# A helical minibinder against a Burkholderiaceae hydrolase

Target hydrolase: MTRQVLFLDFDGVLHRGNSYLTPEGIVSSAPGRIELFEYAGILAQLLEPYPLVEVILSTDWVPKLGFEQARDALPIEHLRHRVCGSTFDSHADDVPYWLEMRRGWQVLQYVLRHGLTNWLALDDRRDGFESCRARLVDCQTMAGLGDVAVQGRLSQQCQKYFAGTA

Starting binder: MDREARLRYETARRRRAIGRRIIRRVIRIFRAQLRAGLATRESAREARAMIREVGRYFGLSRPEVEEFLAELDRILQE

Here is the predicted structure of the unmutated complex.
């Protein structure tokens, strides 16, 4: 009946630290020590009880690489299958303008546009979420979803917003 | 006006233009939701909060922000 949406960031969430676009592709902040998407399996496990949860990409990977490349970078198939869109829309947004928006505003404009009520954001950025802090499961950039306290908060929030209707 | 002052003035002007663009998008989205019968009391509060926060962040004057909020309120009267 009502959409259940997780807004998903990549950097500082699914792996520690930022990522960098190079001519050979995207690399982590410490190649050889930090593996891109090292925590994707943890997210897949945490979402397993919630088969109706859709993923909307809120990562800067989308405006930089395009939706399809960002989606396909996720290494776990059933996470990729949950992805049905992104906050950035290449037909409505231009990259310089979009990157000036604070992260919470990028998420909230999607929430408003689609009338969402059952949603969470998983992100290491807190800017722009001031009016909806309860919906943000925030990560520390150098720990990401590897932090068991964050895993616990995500589980609690999923139970609250995704365990059923109303 | 010296070079540094001119650069600060031009940067501030560009930032205000960005803020207005974001706010106009929020108002456009809200109007569409209201016309579709999907707007709620919560979505109106969120739209107002976002307009205020964007305006503050990008350096819009208080009168200009109040003008955008009045536009949102007028949409609610339609």
């Amino acid at each position: 009946m009502t959409r259940q949406v997780l807004f998903l960031d990549f950097d500082g969430v699914l792996h520690r630290g930022n990522s960098y676009l190079t001519p050979e592709g995207i690399v982590s902040s410490a190649p050889g020590r930090i593996e891109l998407f090292e925590y994707a399996g943890i997210l897949a496990q945490l979402l397993e009880p919630y088969p109706l949860v859709e993923v909307i990409l809120s990562t800067d990977w989308v405006p930089k690489l395009g939706f399809e490349q960002a989606r396909d970078a996720l290494p776990i198939e059933h996470l990729r299958h949950r992805v049905c869109g992104s906050t950035f829309d290449s037909h409505a947004d231009d990259v310089p303008y979009w990157l000036e928006m604070r992260r919470g505003w990028q998420v909230l404009q999607y929430v408003l546009r689609h009338g969402l009520t059952n949603w969470l954001a998983l992100d290491d950025r807190r800017d722009g979420f001031e009016s909806c802090r309860a919906r943000l499961v925030d990560c520390q950039t150098m720990a990401g979803l590897g932090d068991v306290a964050v895993q616990g908060r995500l589980s609690q929030q999923c139970q609250k917003y995704f365990a059923g209707t109303a | 006006m010296d070079r540094e002052a001119r650069l600060r003035y031009e940067t501030a002007r560009r930032r205000r233009a960005i803020g207005r663009r974001i706010i106009r998008r929020v108002i456009r989205i809200f109007r569409a939701q209201l016309r579709a019968g999907l707007a709620t009391r919560e979505s109106a509060r969120e739209a107002r909060a976002m307009i205020r926060e964007v305006g503050r962040y990008f350096g819009l004057s208080r009168p200009e922000v109040e003008e955008f909020l009045a536009e949102l309120d007028r949409i609610l009267q339609e």

The site centres on a target helix carrying Trp105, Leu108, Gln109, Val111, Leu112 and Arg113, with Asp93, Tyr97, Glu100, Met101, Arg102 and Ser131 nearby. The binder's first helix runs from the target's Glu100 and Tyr97 toward Arg113, while its second gathers around Trp105. Every structure and binding outcome described here is computed rather than measured.

Each variant is built on the best design so far and compared with it. Swapped residues always belong to the binder.

## The first helix and the rim of the site

Ile18→Phe and Gln33→His alter the first helix, where Ile18 rests against the target's Glu100, and Gln33 touches Leu112 and hydrogen-bonds to the Arg113 backbone. Predicted affinity falls sharply. Phe18 lies against the target's Tyr97 and Met101, His33 bonds to the Gly115 backbone, and the binder's Ile22 loses touch with Tyr97. The two rings may displace the helix.

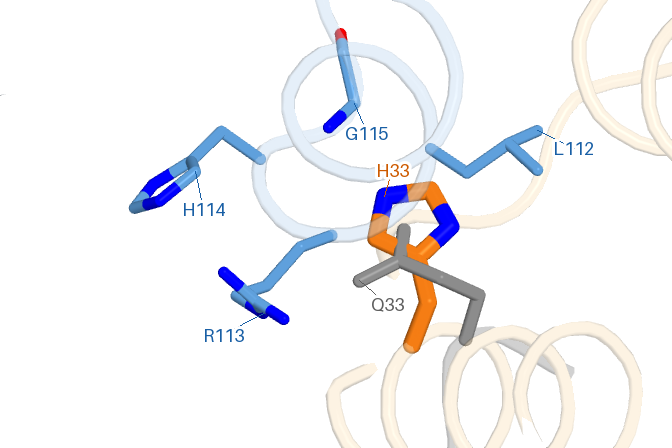
Gln33→His beside the target's Leu112, Arg113 and Gly115, with the old side chain gray, the new one orange and target residues blue. In every panel, a dashed line is a polar contact in that particular model; the text goes by what most predictions agree on, which may be fewer bonds.

Arg25→Gln comes with Glu46→Arg. Arg25 forms a salt bridge with the target's Asp93 and a hydrogen bond to Gln109, but sits near the like-charged Arg113; Glu46 grazes Leu112. The pair is expected to improve binding and is carried forward. Gln25 makes only light contact, and Arg46 lies near the target's Arg135. The binder's Arg28 takes over the Asp93 bridge, and its Met50 reaches Leu108. Relief of repulsion from Arg113 may contribute, although Arg46 brings a like-charge pairing of its own.

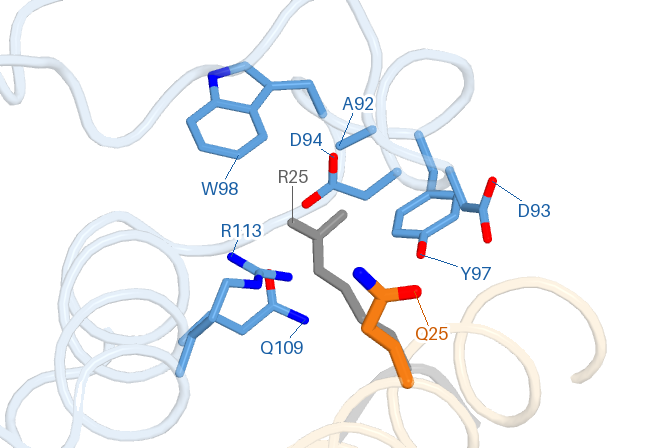
Arg25→Gln among the target's Asp93, Tyr97, Gln109 and Arg113.

Leu38→Arg changes a loop residue with no lasting target contact, and Ala49→Leu changes one that skims the target's Ser131. In the model they appear to boost binding, and both are kept. Arg38 stays clear of the target, Leu49 only brushes Ser131, and the bridge from the binder's Arg28 to Asp93 disappears. The contacts do not explain the gain.

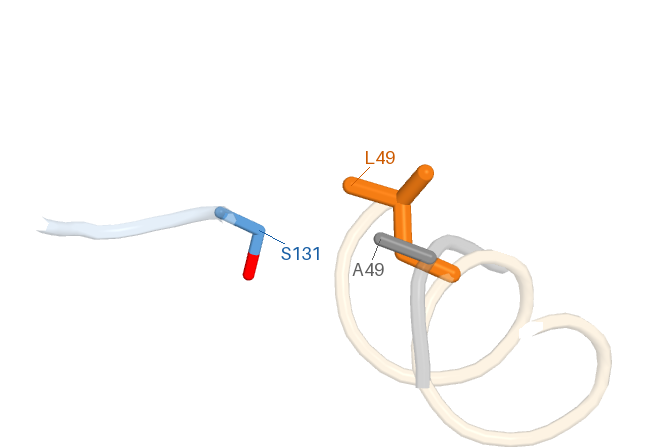
Ala49→Leu next to the target's Ser131.

## The second helix and Trp105

Phe30→Leu is paired with Glu53→Met. Phe30 leans on the target's Leu112; Glu53 lies against Trp105 and hydrogen-bonds to it, close to the like-charged Glu130. The binder's predicted hold loosens greatly. Leu30 scarcely reaches Leu112, and Met53 touches Trp105 without the bond. Thinner cover over Leu112 is a plausible cause, but the swaps cannot be separated.

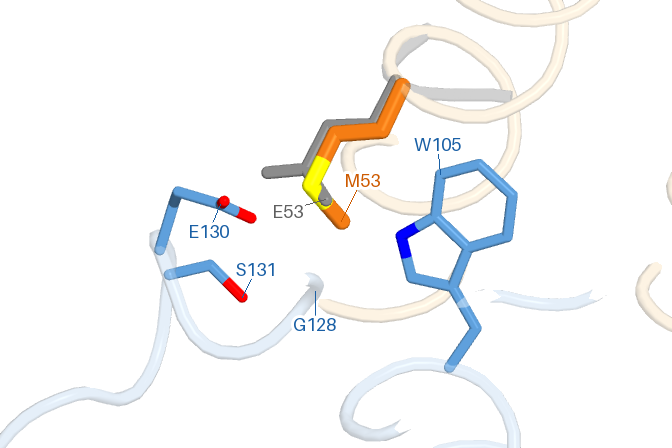
Glu53→Met with the target's Trp105, Glu130 and Ser131.

Leu49→Phe and Tyr57→Asp replace a light contact with the target's Ser131 and a ring set against Arg102 and Trp105. The computed consequence for complex formation is a loss. Phe49 meets Glu130 and Ser131, while Asp57 still touches Trp105 and forms a salt bridge with Arg102. An exposed ion pair may be poor compensation for a broad aromatic surface.

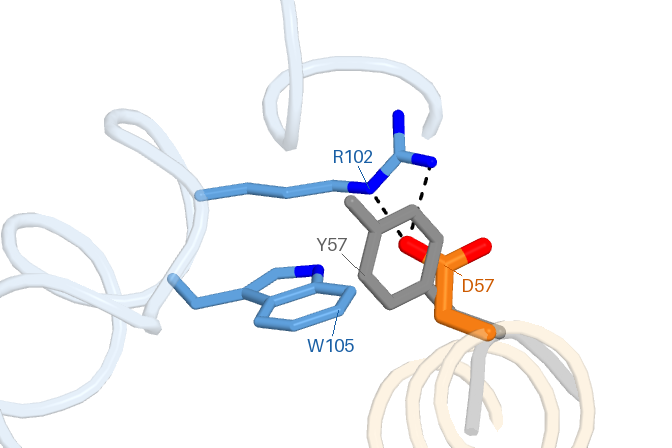
Tyr57→Asp facing the target's Arg102 and Trp105.

Ser43→Gly removes a side chain that grazes the target's Leu112, and Glu53→Gln neutralizes the hydrogen-bond partner of Trp105. Together they give a lower predicted affinity. Gly43 remains marginal, and Gln53 only brushes Trp105, Glu130 and Ser131. Glycine may destabilize the helix, or glutamine may sit poorly here.

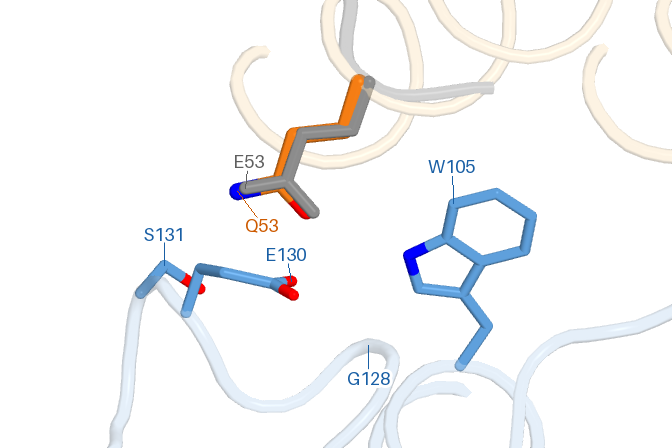
Glu53→Gln near the target's Trp105, Glu130 and Ser131.

Ala47→Leu enlarges another residue at the fringe of the target's Leu112, while Glu53→Ala trims the Trp105 partner to a methyl group. Predicted affinity holds about steady, and the swaps are not kept. Leu47 finds no stable contact, and Ala53 still touches Trp105. The hydrogen bond therefore seems dispensable, perhaps because losing it also removes a charge near Glu130.

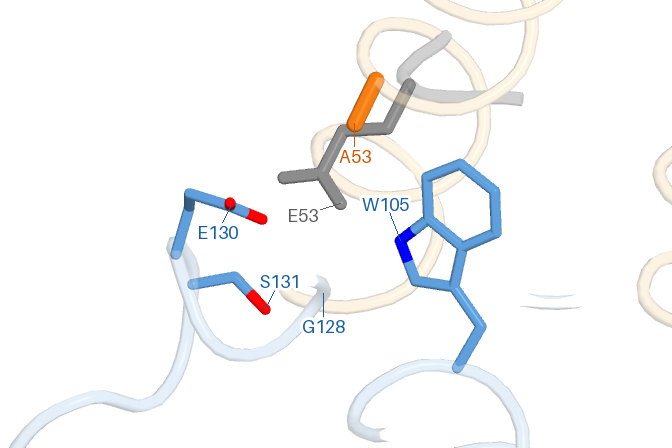
Glu53→Ala alongside the target's Trp105, Glu130 and Ser131.

Arg21→Gly strips away a side chain lying on the target's Tyr97, and Glu53→Arg reverses the charge beside Trp105. The pair is expected to weaken binding severely. No reliable bound arrangement emerges, so new contacts cannot be read. Glycine could loosen the first helix, and arginine could crowd the second against the target.

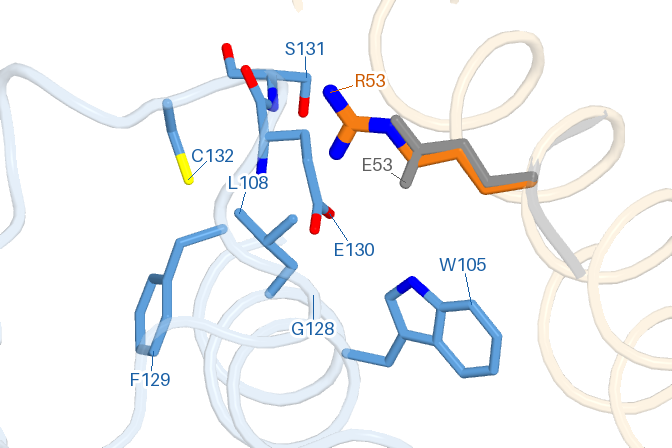
Glu53→Arg, overlaid on the earlier design's pose, with the target's Trp105, Leu108, Glu130 and Ser131.

Glu53→Lys and Phe58→Leu change two residues that both touch the target's Trp105. By prediction, they appear to compromise binding badly. Again the binder's placement is uncertain. The target's Glu130 might seem to invite a positive charge, but any such attraction does not rescue this pair.

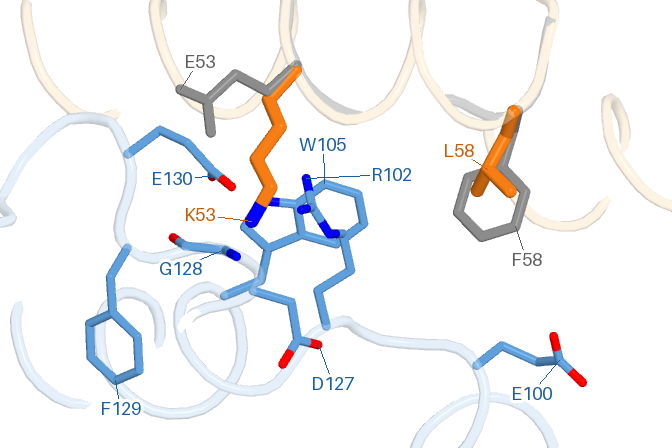
Glu53→Lys and Phe58→Leu, overlaid on the earlier design's pose, around the target's Arg102, Trp105 and Glu130.

Glu53→Arg returns with Phe58→Trp, enlarging the same two neighbours of the target's Trp105. The modelled hold slackens drastically, and no dependable complex is found. A positive residue at 53 is common to all three unplaced variants, which casts suspicion on it, although each carries a second swap.

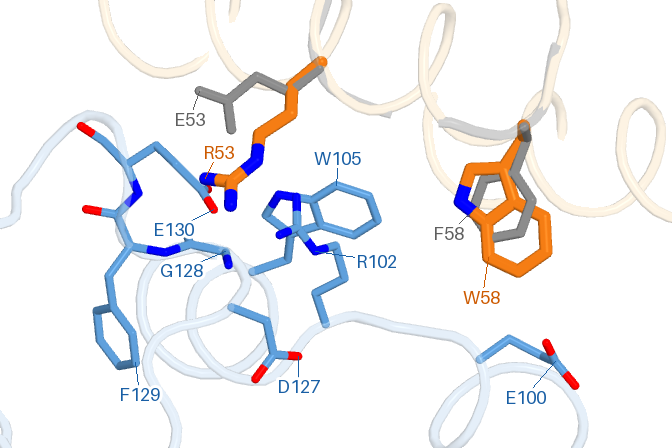
Glu53→Arg and Phe58→Trp, overlaid on the earlier design's pose, around the target's Glu100, Trp105 and Glu130.

Arg21→Ala shortens the residue on the target's Tyr97, and Phe58→Tyr adds a hydroxyl to the ring against Trp105. The predicted result is a loss of binding strength. Both contacts persist, Tyr58 hydrogen-bonds to the Glu100 backbone, and the binder's Gln25 bonds to Gln109. These bonds may not repay the cost of taking polar groups out of water, or alanine may cover too little of Tyr97.

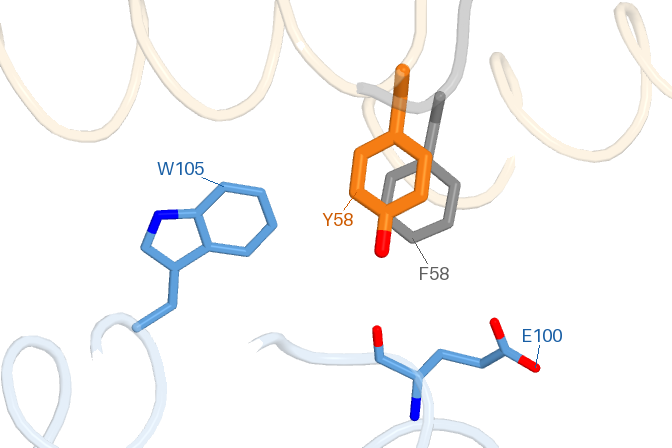
Phe58→Tyr beside the target's Glu100 and Trp105.

## Around Leu108 and Leu112

Ile29→Thr accompanies Phe58→Leu. Ile29 spans the target's Gln109, Leu112 and Arg113, and Phe58 abuts Trp105. The computed affinity is much reduced. Thr29 loses Gln109, while Leu58 still meets Trp105; the binder's Met50 leaves Leu108 and its Glu53 loses the Trp105 bond. Shrinking hydrophobic residues on both helices probably unsettles the fit.

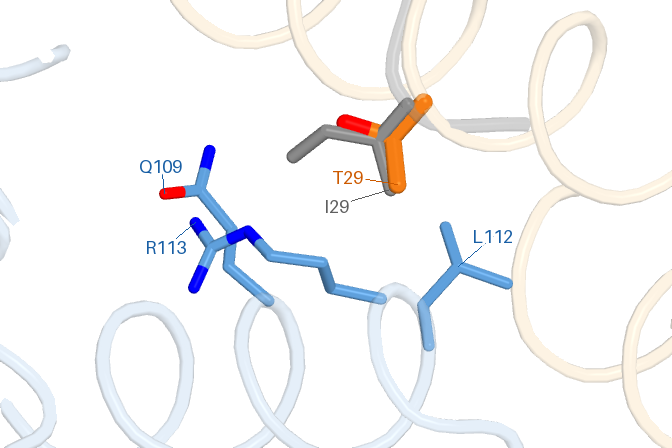
Ile29→Thr against the target's Gln109, Leu112 and Arg113.

Arg21→Val and Arg46→Leu replace two charged residues, the first lying on the target's Tyr97, the second on Leu108 and near Arg135. Predicted affinity rises, and this becomes the best design so far. Val21 keeps the Tyr97 contact, and Leu46 nestles against Leu108, Val111 and Leu112. The binder's Gln33 now bonds to the Leu112 backbone, and its Met50 reaches Gln109. Leucine likely suits this nonpolar patch and removes the repulsion from Arg135, though Val21 may share the credit.

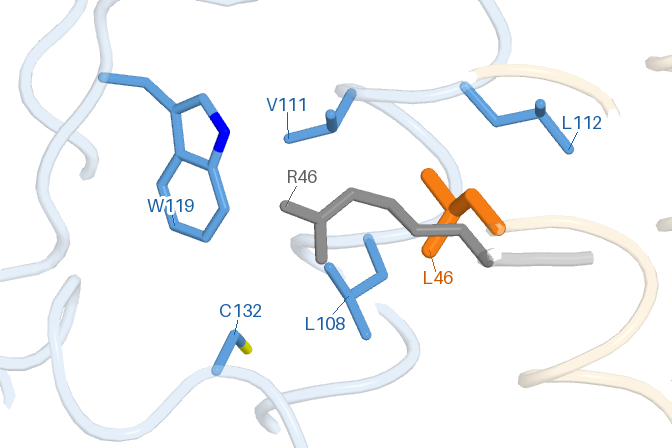
Arg46→Leu among the target's Leu108, Val111 and Leu112.

Ser43→Val changes a residue at the edge of the target's Leu112, and Leu49→Ser one that now rests on Ser131. The swaps are expected to weaken binding. Val43 presses on Leu112 and Ser49 hydrogen-bonds to Ser131, but the binder's Gln33 loses its backbone bond. Valine may intrude on that corner, and serine buries less surface than leucine.

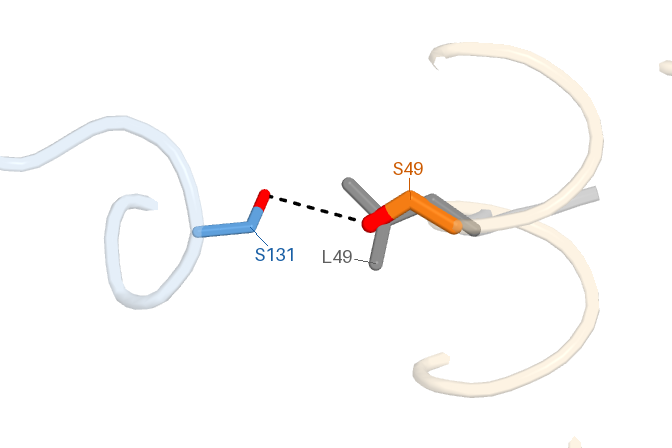
Leu49→Ser next to the target's Ser131.

Ile29→Met and Gln33→Lys revisit the first helix. Ile29 covers the target's Gln109, Leu112 and Arg113, while Gln33 bonds to the Leu112 backbone and touches Arg113. The variant appears, in the prediction, to compromise binding heavily. Met29 loses Leu112, and Lys33 touches it without a hydrogen bond. Branched isoleucine may fill this spot better, and lysine does not reproduce the amide's bonding.

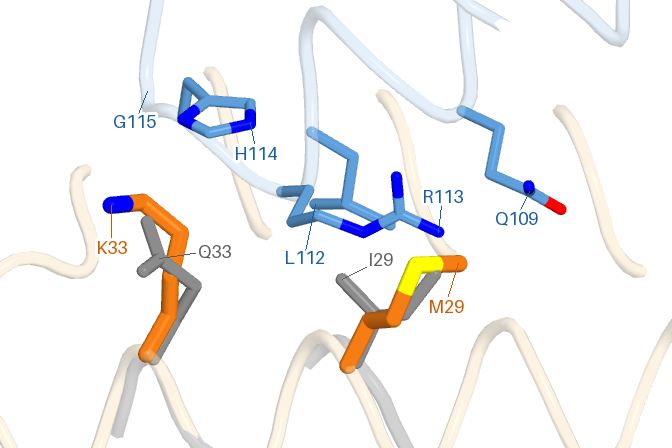
Gln33→Lys and Ile29→Met with the target's Gln109, Leu112 and Arg113.

Gln33→Met removes the amide bonded to the target's Leu112 backbone, and Leu46→Val shortens the residue on Leu108, Val111 and Leu112. The predicted hold loosens. Met33 touches Leu112 and Arg113 but makes no hydrogen bond, and Val46 reaches only Leu108. Either the missing bond or the uncovered patch could be responsible.

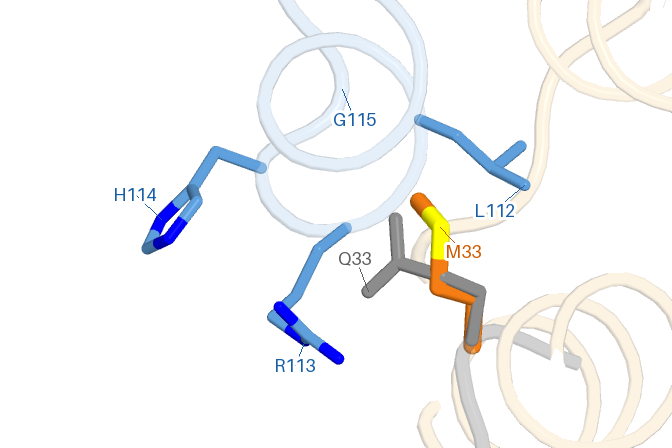
Gln33→Met beside the target's Leu112, Arg113 and Gly115.

## The whole interface

The best design overall carries Arg21→Val, Arg25→Gln, Leu38→Arg, Glu46→Leu (by way of arginine) and Ala49→Leu. It is predicted to bind far better than the starting binder, with a confidently modelled interface.

Final binder: MDREARLRYETARRRRAIGRVIIRQVIRIFRAQLRAGRATRESARLARLMIREVGRYFGLSRPEVEEFLAELDRILQE

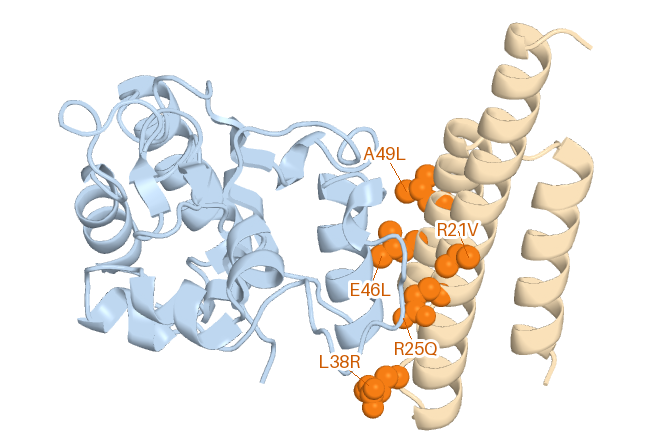
The final complex, with the target pale blue, the binder pale orange and side chains that differ from the start as orange spheres.

The predictions favor nonpolar cover over two parts of this target, though paired swaps leave each position's share uncertain. Around the target's Trp105, they favor the binder's Met50 and Val54 with aromatic Tyr57 and Phe58. Over Leu108, Val111 and Leu112, they favor leucine at 46, supported by Ile29 and Phe30. The binder's Ile18, Val21 and Ile22 cover Glu100, Tyr97 and Met101, and Leu49 meets Ser131.

Polar needs appear narrower: glutamine at 33 to bond with the target's backbone, and neutral glutamine at 25 near Arg113. Position 53 accommodates glutamate, which bonds to Trp105 and Ser131 in the final model, or apparently alanine.

The predictions disfavor variants with a positive charge at 53, glycine in the helices, smaller side chains at the hydrophobic anchors, or replacements for Ile29, Gln33 or Phe58. They give no reason to trade nonpolar contact for an extra salt bridge or hydrogen bond.